User: Which surface of this bacterial N-acetyltransferase domain-containing protein does the minibinder have to cover?

Target: MLIREIQPEDAACFTNLVQQVEAESEFMLMEAGERKTSFEKQRQQLERLSQQENSTIFVAEDDDGQLVGYLIVIGGNVKRKKHSAYLVIGILQNYRGQGIGTALFQTLDKWGKAHHLSRLELSVVTQNVAGIALYKKRGFDIEGTKRQSLVIDGTFYDEYYMAKLL

Starting binder: QRLDYASVGDPIVIASLMSLAHHDDIEGYREEAADWREEDPEAFERLRPYVEGRLDQMIARAEAAAQ

Structure prediction before any mutation:
């Protein structure tokens, strides 16, 4: 298993990875197959992202060269917010519980310090016990609750704001 | 983790919107959402309730703070 920064040439594989994570997720906003993003649009997004020093995407690559997980890091775009980044993580179901999430976050901790990040942030549905356990293990704390921030199939869900200081 | 939005071609856009929302950047949020709507209107329309609902919460919080 290799953890590395994404490159624009990964656009097709990354698009496929994201589509599969969506298809597997209980808590995604989009249902499987609803979104069609061209590989060229994805490549352009990756090129634009590479121009931001406080932003990147880490990918997990298996021994066969397949992308199986990602950690998106979007830093603030104004001076007072450039020290902070918002995170999105996705891991294929068959690859969960193998330490990939831990490895992604460990890589981000090192990279974030080198790129002058001091605060990492995410949101998580309060029912996602496995996700919350991972984030607490990685040093994230709950900073607040967003009540009824989501409606999924007619049911309201709460989210936690979680953050970690580097 | 899901952010609700670890999504196709748009996980970058969703992560950007959530960063802007978390930092109360109403103008940046509007601009990013408008750009996304123009580039991928079908995906935007499916997520419109969540995107605009969050913007409304940001505006309401800013209005309450101004009183």
């Amino acid at each position: 298993m290799l953890i590395r920064e994404i490159q624009p040439e990964d656009a097709a594989c990354f698009t496929n990875l994201v589509q599969q994570v969506e298809a597997e997720s209980e808590f995604m906003l989009m249902e499987a197959g609803e979104r069609k993003t061209s590989f060229e649009k994805q490549r352009q997004q990756l090129e634009r992202l590479s121009q931001q020093e406080n932003s990147t995407i880490f990918v997990a690559e298996d021994d066969d060269g397949q992308l199986v997980g990602y950690l998106i890091v979007i830093g603030g775009n104004v001076k007072r917010k450039k020290h902070s980044a918002y995170l999105v993580i996705g891991i294929l179901q068959n690859y969960r519980g193998q330490g990939i999430g831990t490895a992604l976050f460990q890589t981000l901790d090192k990279w974030g310090k080198a790129h002058h990040l001091s605060r990492l942030e995410l949101s998580v549905v309060t029912q996602n016990v496995a996700g919350i356990a991972l984030y607490k293990k990685r040093g994230f704390d709950i900073e607040g609750t967003k009540r009824q921030s989501l409606v999924i199939d007619g049911t309201f869900y709460d989210e936690y704001y979680m953050a970690k200081l580097l | 983790q899901r952010l609700d939005y670890a999504s196709v071609g748009d996980p970058i856009v969703i992560a950007s919107l959530m960063s802007l929302a978390h930092h109360d950047d109403i103008e940046g949020y509007r601009e990013e959402a408008a750009d996304w709507r123009e580039e991928d209107p079908e995906a935007f329309e499916r997520l419109r309730p969540y995107v605009e609902g969050r913007l409304d919460q940001m505006i309401a919080r800013a209005e309450a703070a101004a009183q």

Model: The surface spans helices, strands and neighboring loops, mixing hydrophobic side chains with polar and charged ones. The starting binder has no reliable placement on it. All structures and binding outcomes here are computed predictions, not measurements.

User: What does Ser16→Ile do in the binder's first helix?

Model: Predicted affinity falls. A small hydroxyl side chain becomes a branched hydrocarbon, but neither version docks reliably, so contacts cannot explain the loss. The starting design remains the current lead.

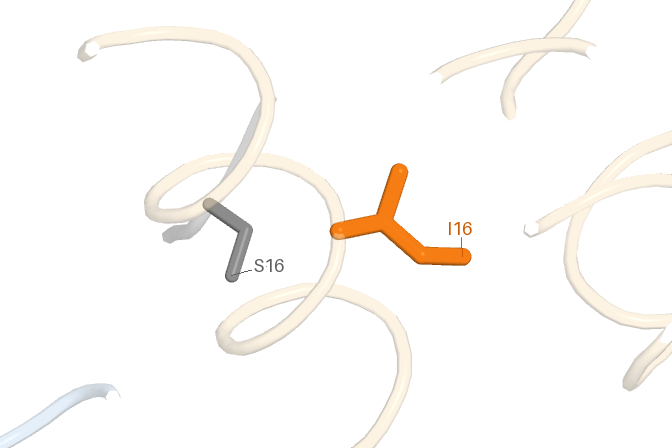
Ser16→Ile, with the old binder overlaid on the new pose, the old side chain gray and the new orange; target residues, otherwise blue, are too distant to appear. The close-ups each come from a single predicted structure, whose polar contacts are dashed; the text counts only contacts that most of the models share.

User: And Ile12→Gln + Leu20→Val, in the same helix?

Model: This candidate is predicted to bind more weakly. Both swaps remove hydrophobic surface, but there is no settled pose, and their effects cannot be separated.

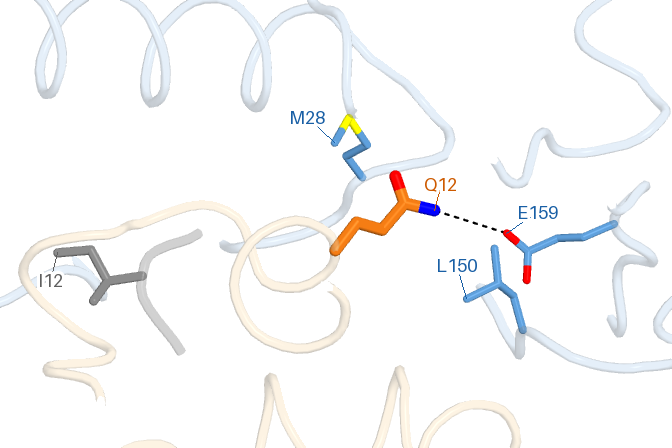
Ile12→Gln near target Met28, Leu150 and Glu159, with the old binder overlaid on the new pose.

User: What about His22→Gln + Asp25→Asn?

Model: Predicted affinity is about the same. Amides replace a ring in the first helix and a negative charge in the following loop, and the placement stays uncertain.

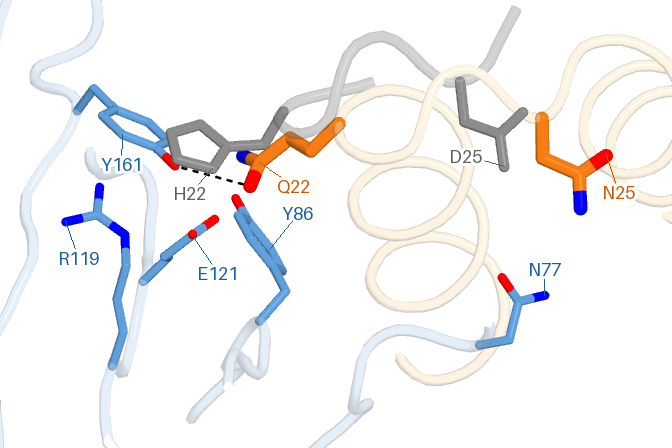
His22→Gln + Asp25→Asn, with target Tyr86, Arg119, Glu121 and Tyr161.

User: How does Arg2→Ile fare?

Model: The modelled interaction hardly changes. The binder's opening loop trades a positive charge for a hydrophobic group without finding a defined site.

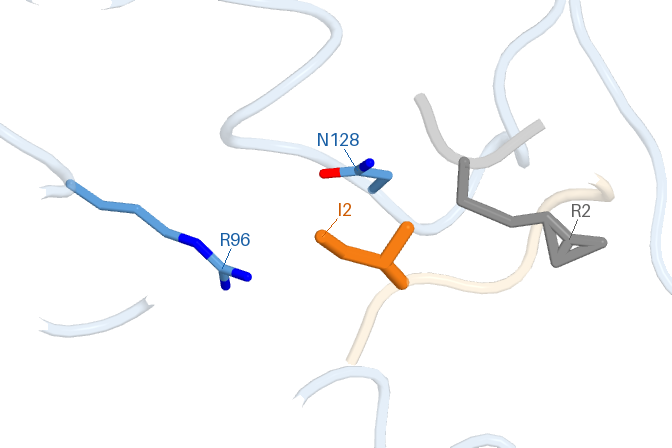
Arg2→Ile near target Arg96 and Asn128, with the old binder overlaid on the new pose.

User: And Arg2→Ser + Asp4→Asn in that loop?

Model: The pair is computed to be roughly neutral. The model now places binder Ser2 against target Ile91 and binder Asn4 against target Val124, but these contacts bring no predicted advantage, and the swaps are not kept.

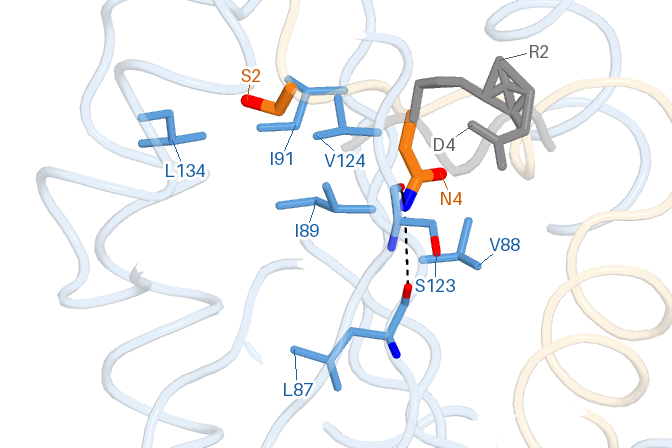
Arg2→Ser + Asp4→Asn near target Ile91, Ser123 and Val124, with the old binder overlaid on the new pose.

User: What happens with Ile12→Phe?

Model: It is expected to reduce affinity. Both glutamine and phenylalanine have now appeared here in unfavorable candidates, which may reflect a preference for an aliphatic side chain, though no dependable pose supports that reading.

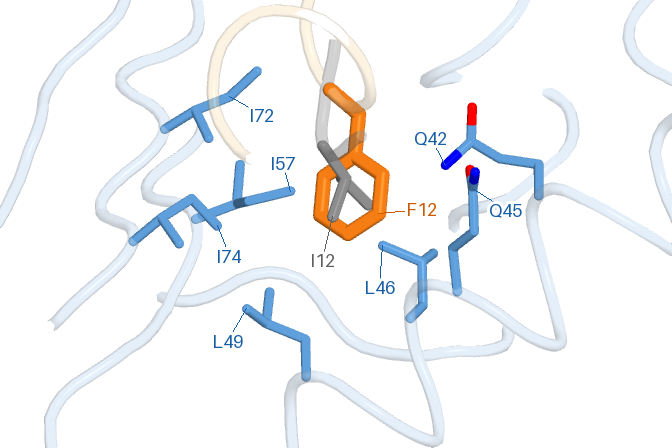
Ile12→Phe, with target Leu46, Leu49, Ile57, Ile72 and Ile74.

User: What about Glu39→Pro in the binder's second helix?

Model: The modelled interaction gets weaker. There are no trustworthy contacts to compare, but proline lacks the backbone hydrogen that helices use for bonding and may disturb the local fold.

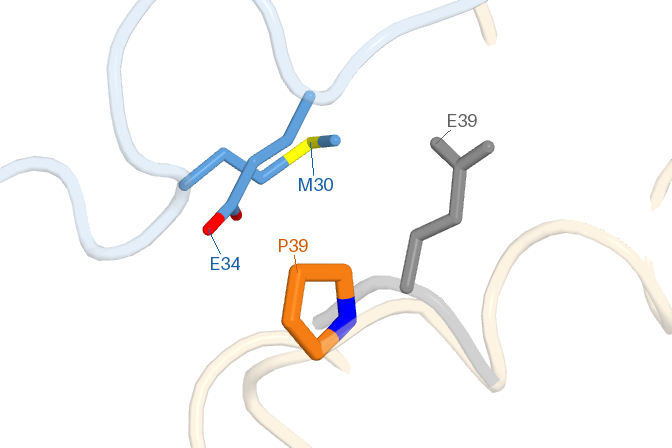
Glu39→Pro near target Met30 and Glu34, with the old binder overlaid on the new pose.

User: And Glu39→Gln?

Model: Predicted affinity holds steady, with docking still unresolved. Glutamine also removes the charge but suits a helix, which suggests that proline's cost comes from its shape.

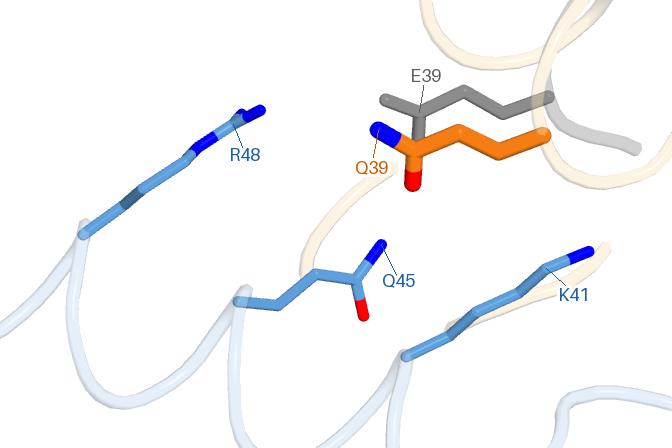
Glu39→Gln, with target Lys41, Gln45 and Arg48.

User: What does Val8→Tyr do?

Model: This candidate is predicted to bind about as well as the current lead. A large aromatic group early in the first helix leaves the binder without a clear placement.

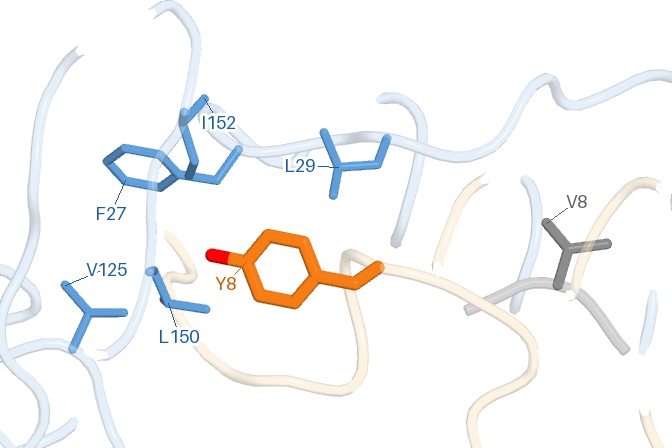
Val8→Tyr near target Phe27, Leu29, Leu150 and Ile152, with the old binder overlaid on the new pose.

User: How about Ala6→Glu + Arg54→Gln?

Model: Expected affinity is essentially unchanged. The opening loop gains an acid and the third helix loses a positive charge, but no reliable contacts emerge. The starting design is still the current lead.

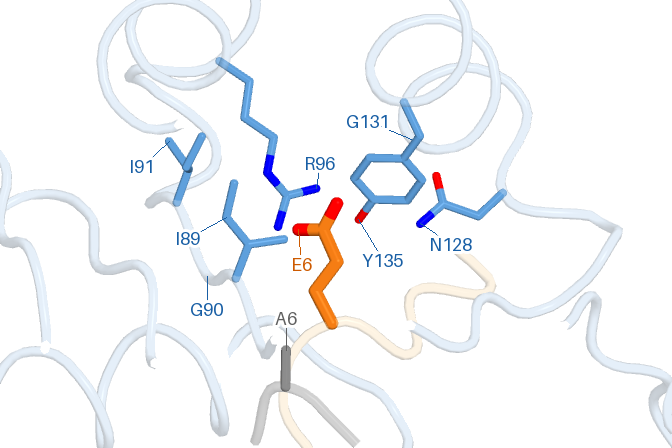
Ala6→Glu near target Ile91, Arg96, Asn128 and Tyr135, with the old binder overlaid on the new pose.

User: What about Met18→Arg in the first helix?

Model: Predicted affinity rises sharply. Where the methionine version has no settled pose, binder Arg18 lies against target Tyr86 and hydrogen-bonds to the backbone of target Ser123. Arginine keeps a long side chain for packing and adds hydrogen-bond donors at its tip, which plausibly fixes the helix against the target's strands. This candidate becomes the current lead.

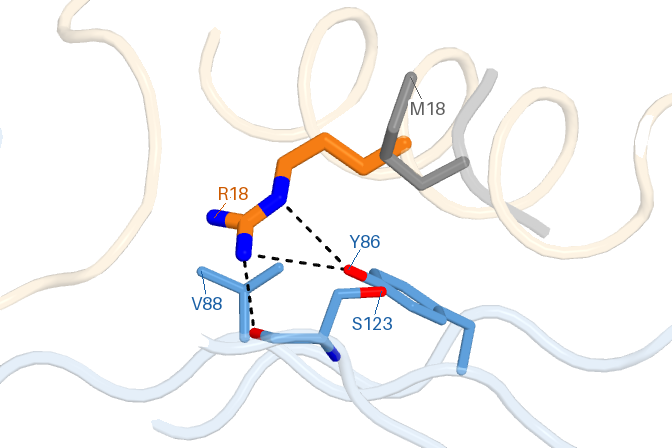
Met18→Arg, with target Tyr86, Val88 and Ser123.

User: What does Ala6→Glu do on that background?

Model: It is computed to make little difference. Binder Ala6 has no consistent partner, and Glu6 only grazes target Gly33, Glu34 and Lys36. The binder also shifts, and its Asp10 loses contact with target Gln45. The swap is not kept.

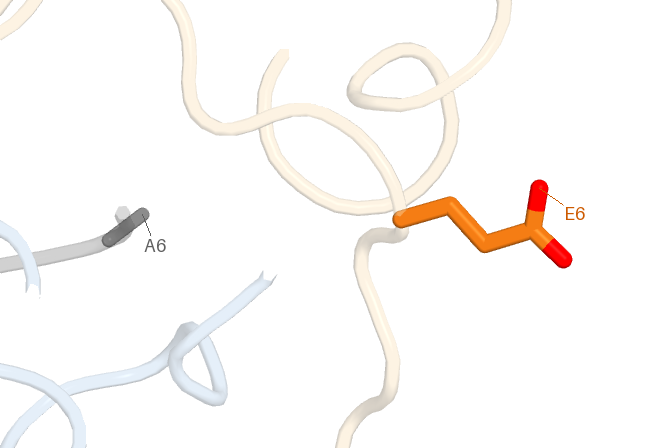
Ala6→Glu, with the old binder overlaid on the new pose and no target residue near enough to draw.

User: And Glu39→Gln + Arg61→Glu?

Model: The modelled interaction gets much weaker. Binder Glu39 has a salt bridge with target Arg48 and a backbone hydrogen bond with target Lys41, whereas Gln39 holds no lasting contact. In the third helix, Glu61 forms a salt bridge with target Lys146, which Arg61 only brushes. Yet the pose moves, breaking the backbone hydrogen bonds from binder Ala21 and His22 to that lysine, along with the bond from His22 to target Ser123.

The new charge pair apparently cannot repay those losses. Neither swap can take the blame alone, since the neutral result for Glu39→Gln comes from a binder with no defined pose.

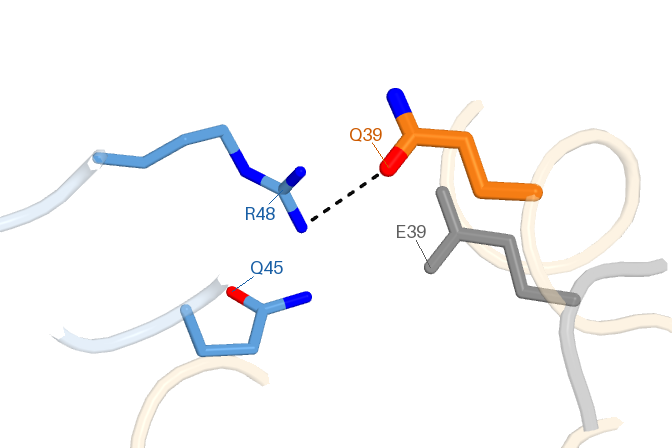
Glu39→Gln, with target Gln45 and Arg48.

User: How does His22→Tyr fare?

Model: This candidate is predicted to bind far more tightly. Both rings sit against target Tyr86, Glu121, Leu122 and Tyr161, and both residues make a backbone hydrogen bond with target Lys146. Tyrosine gives up histidine's bond to target Ser123 for bonds to target Arg119 and the backbone of Met162. Its longer, hydroxyl-tipped side chain probably reaches partners that histidine cannot.

Elsewhere, binder Val8 gains contact with target Glu22, and binder Arg18 with target Val88. Tyr22 joins Arg18 in the current lead.

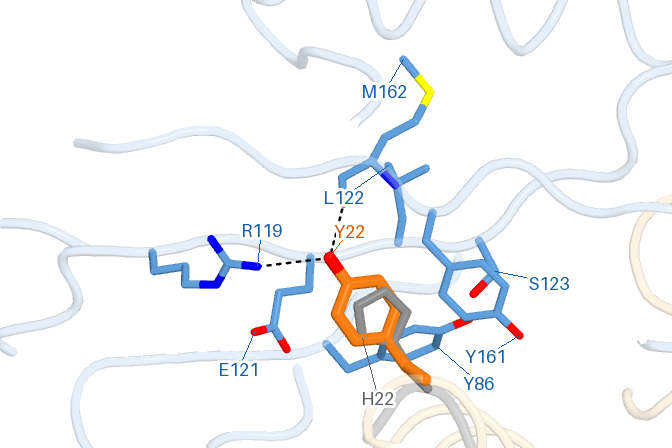
His22→Tyr, with target Tyr86, Arg119, Glu121, Leu122, Ser123, Tyr161 and Met162.

User: What about Tyr22→Asp?

Model: Predicted affinity falls steeply, and the binder no longer docks reliably. Aspartate has neither the ring nor the reach of tyrosine, and it would put a negative charge near target Glu121. Both lost packing and repulsion may contribute.

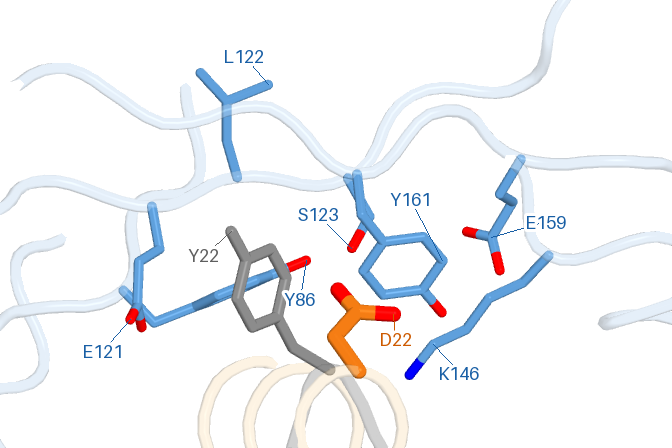
Tyr22→Asp overlaid on the earlier design's pose, with target Tyr86, Glu121, Lys146 and Tyr161.

User: And Arg2→Ser + Tyr22→His?

Model: The pair is computed to be strongly unfavorable. Binder Arg2 rests on target Phe27, while Ser2 only skims target Ser25, Ile89 and Asn128. Binder His22 regains its bond to target Ser123 but lacks tyrosine's bonds to Arg119, Lys146 and Met162 and its packing against Leu122. A new contact between binder Ala15 and target Ile72 does not compensate. Given the result for His22→Tyr alone, the reversal probably explains much of the loss.

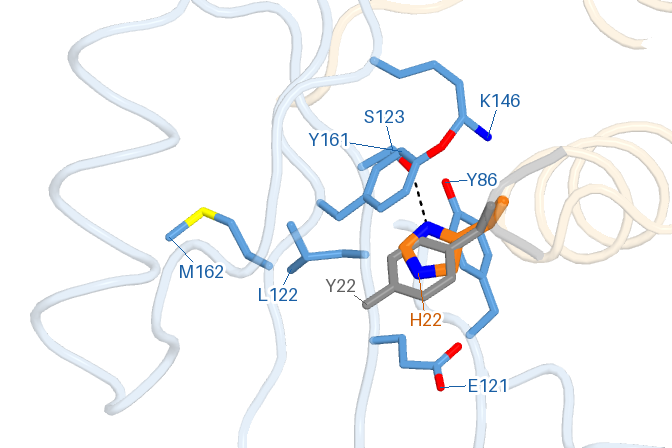
Tyr22→His, with target Tyr86, Glu121, Ser123, Tyr161 and Met162.

User: What happens with Ala6→Glu + Pro11→Val?

Model: Together they are expected to enhance affinity. Unlike alanine, binder Glu6 nestles against target Arg35, Lys36 and Thr37, hydrogen-bonding to the backbone of the latter two and to the Thr37 side chain. In the first helix, Val11 covers target Phe14 and Val18, as proline does.

The pose shifts, so binder Tyr5 meets target Val18 and Gln19 and makes a backbone hydrogen bond with the latter. Binder Val8 loses its contacts with target Glu22, and binder Ile12 leaves target Gln45. Since Ala6→Glu alone is neutral on an earlier lead, replacing the rigid proline may let the loop settle, but no candidate isolates Val11. Both swaps enter the current lead.

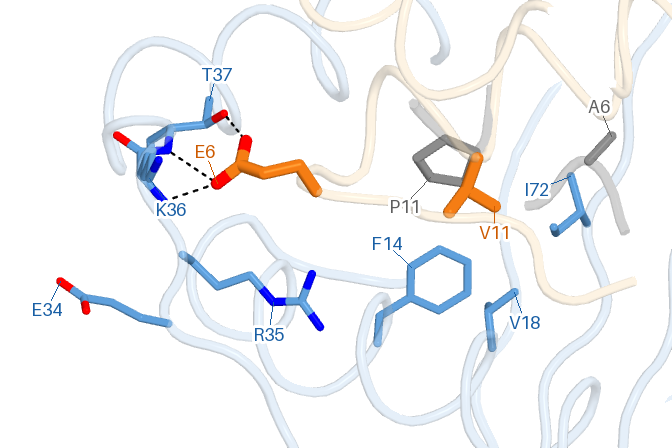
Ala6→Glu + Pro11→Val near target Phe14, Val18, Arg35, Lys36 and Thr37, with the old binder overlaid on the new pose.

User: What does Ile12→Asp do?

Model: The binder is predicted to bind far more weakly. Its Ile12 lies against target Leu49 and Ile57, and with aspartate there is no dependable pose. Burying a charge against these hydrocarbons is probably costly. The earlier glutamine and phenylalanine candidates also fit a site that favors a medium-sized aliphatic group.

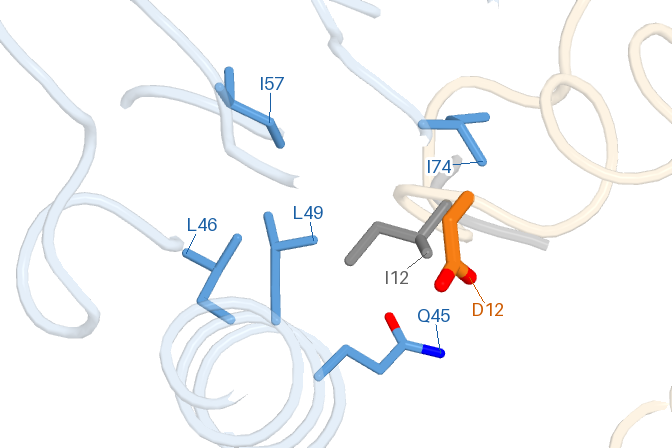
Ile12→Asp, with target Gln45, Leu46, Leu49, Ile57 and Ile74.

User: And Gln1→Lys at the binder's N-terminus?

Model: Predicted affinity stays about level. Binder Gln1 makes a backbone hydrogen bond with target Glu26, whereas Lys1 has only glancing contact with target Glu26 and Asp153. Binder Ser7 gains a hydrogen bond to target Gln45. These changes may offset each other, and the swap is not kept.

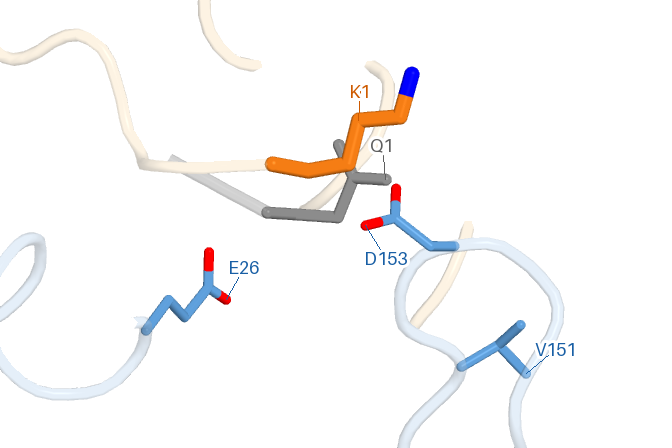
Gln1→Lys, with target Glu26, Val151 and Asp153.

User: Which design comes out best overall?

Model: The one carrying Ala6→Glu + Pro11→Val + Met18→Arg + His22→Tyr, which is predicted to bind far more tightly than the start and has a confidently modelled interface.

Final binder: QRLDYESVGDVIVIASLRSLAYHDDIEGYREEAADWREEDPEAFERLRPYVEGRLDQMIARAEAAAQ

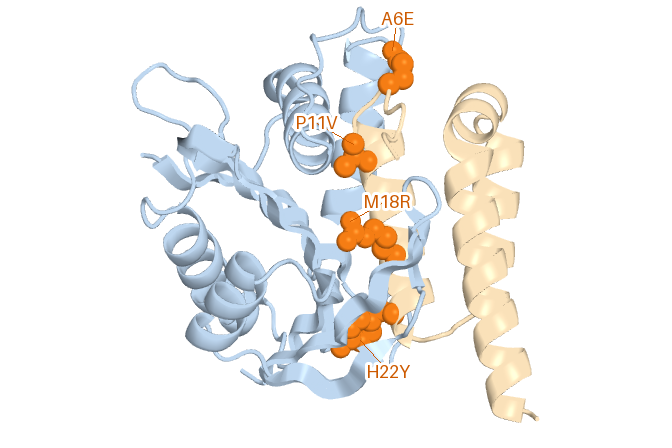
The final complex, with the target pale blue, the binder pale orange and side chains that differ from the start as orange spheres.

User: What does this target want from a binder?

Model: The predictions favor a first helix anchored on the target's strands by arginine at binder position 18, against target Tyr86 and Val88, and tyrosine at position 22, which combines ring packing with hydrogen bonds to target Arg119 and Met162. Earlier in that helix, they favor aliphatic side chains: binder Val11 against target Phe14 and Val18, and binder Ile12 against target Leu49 and Ile57. Binder Glu6 adds hydrogen bonds to target Lys36 and Thr37, though its benefit appears only in the candidate that also introduces Val11.

Modelled salt bridges surround this core, including binder Asp24 with target Lys146, binder Glu39 with target Arg48, and binder Arg54 with target Glu159, but their separate contributions are unresolved. The predictions argue against aspartate at binder positions 12 and 22, phenylalanine at 12, isoleucine at 16, proline at 39, and charge changes that gain a salt bridge while dislodging the first helix's hydrogen bonds.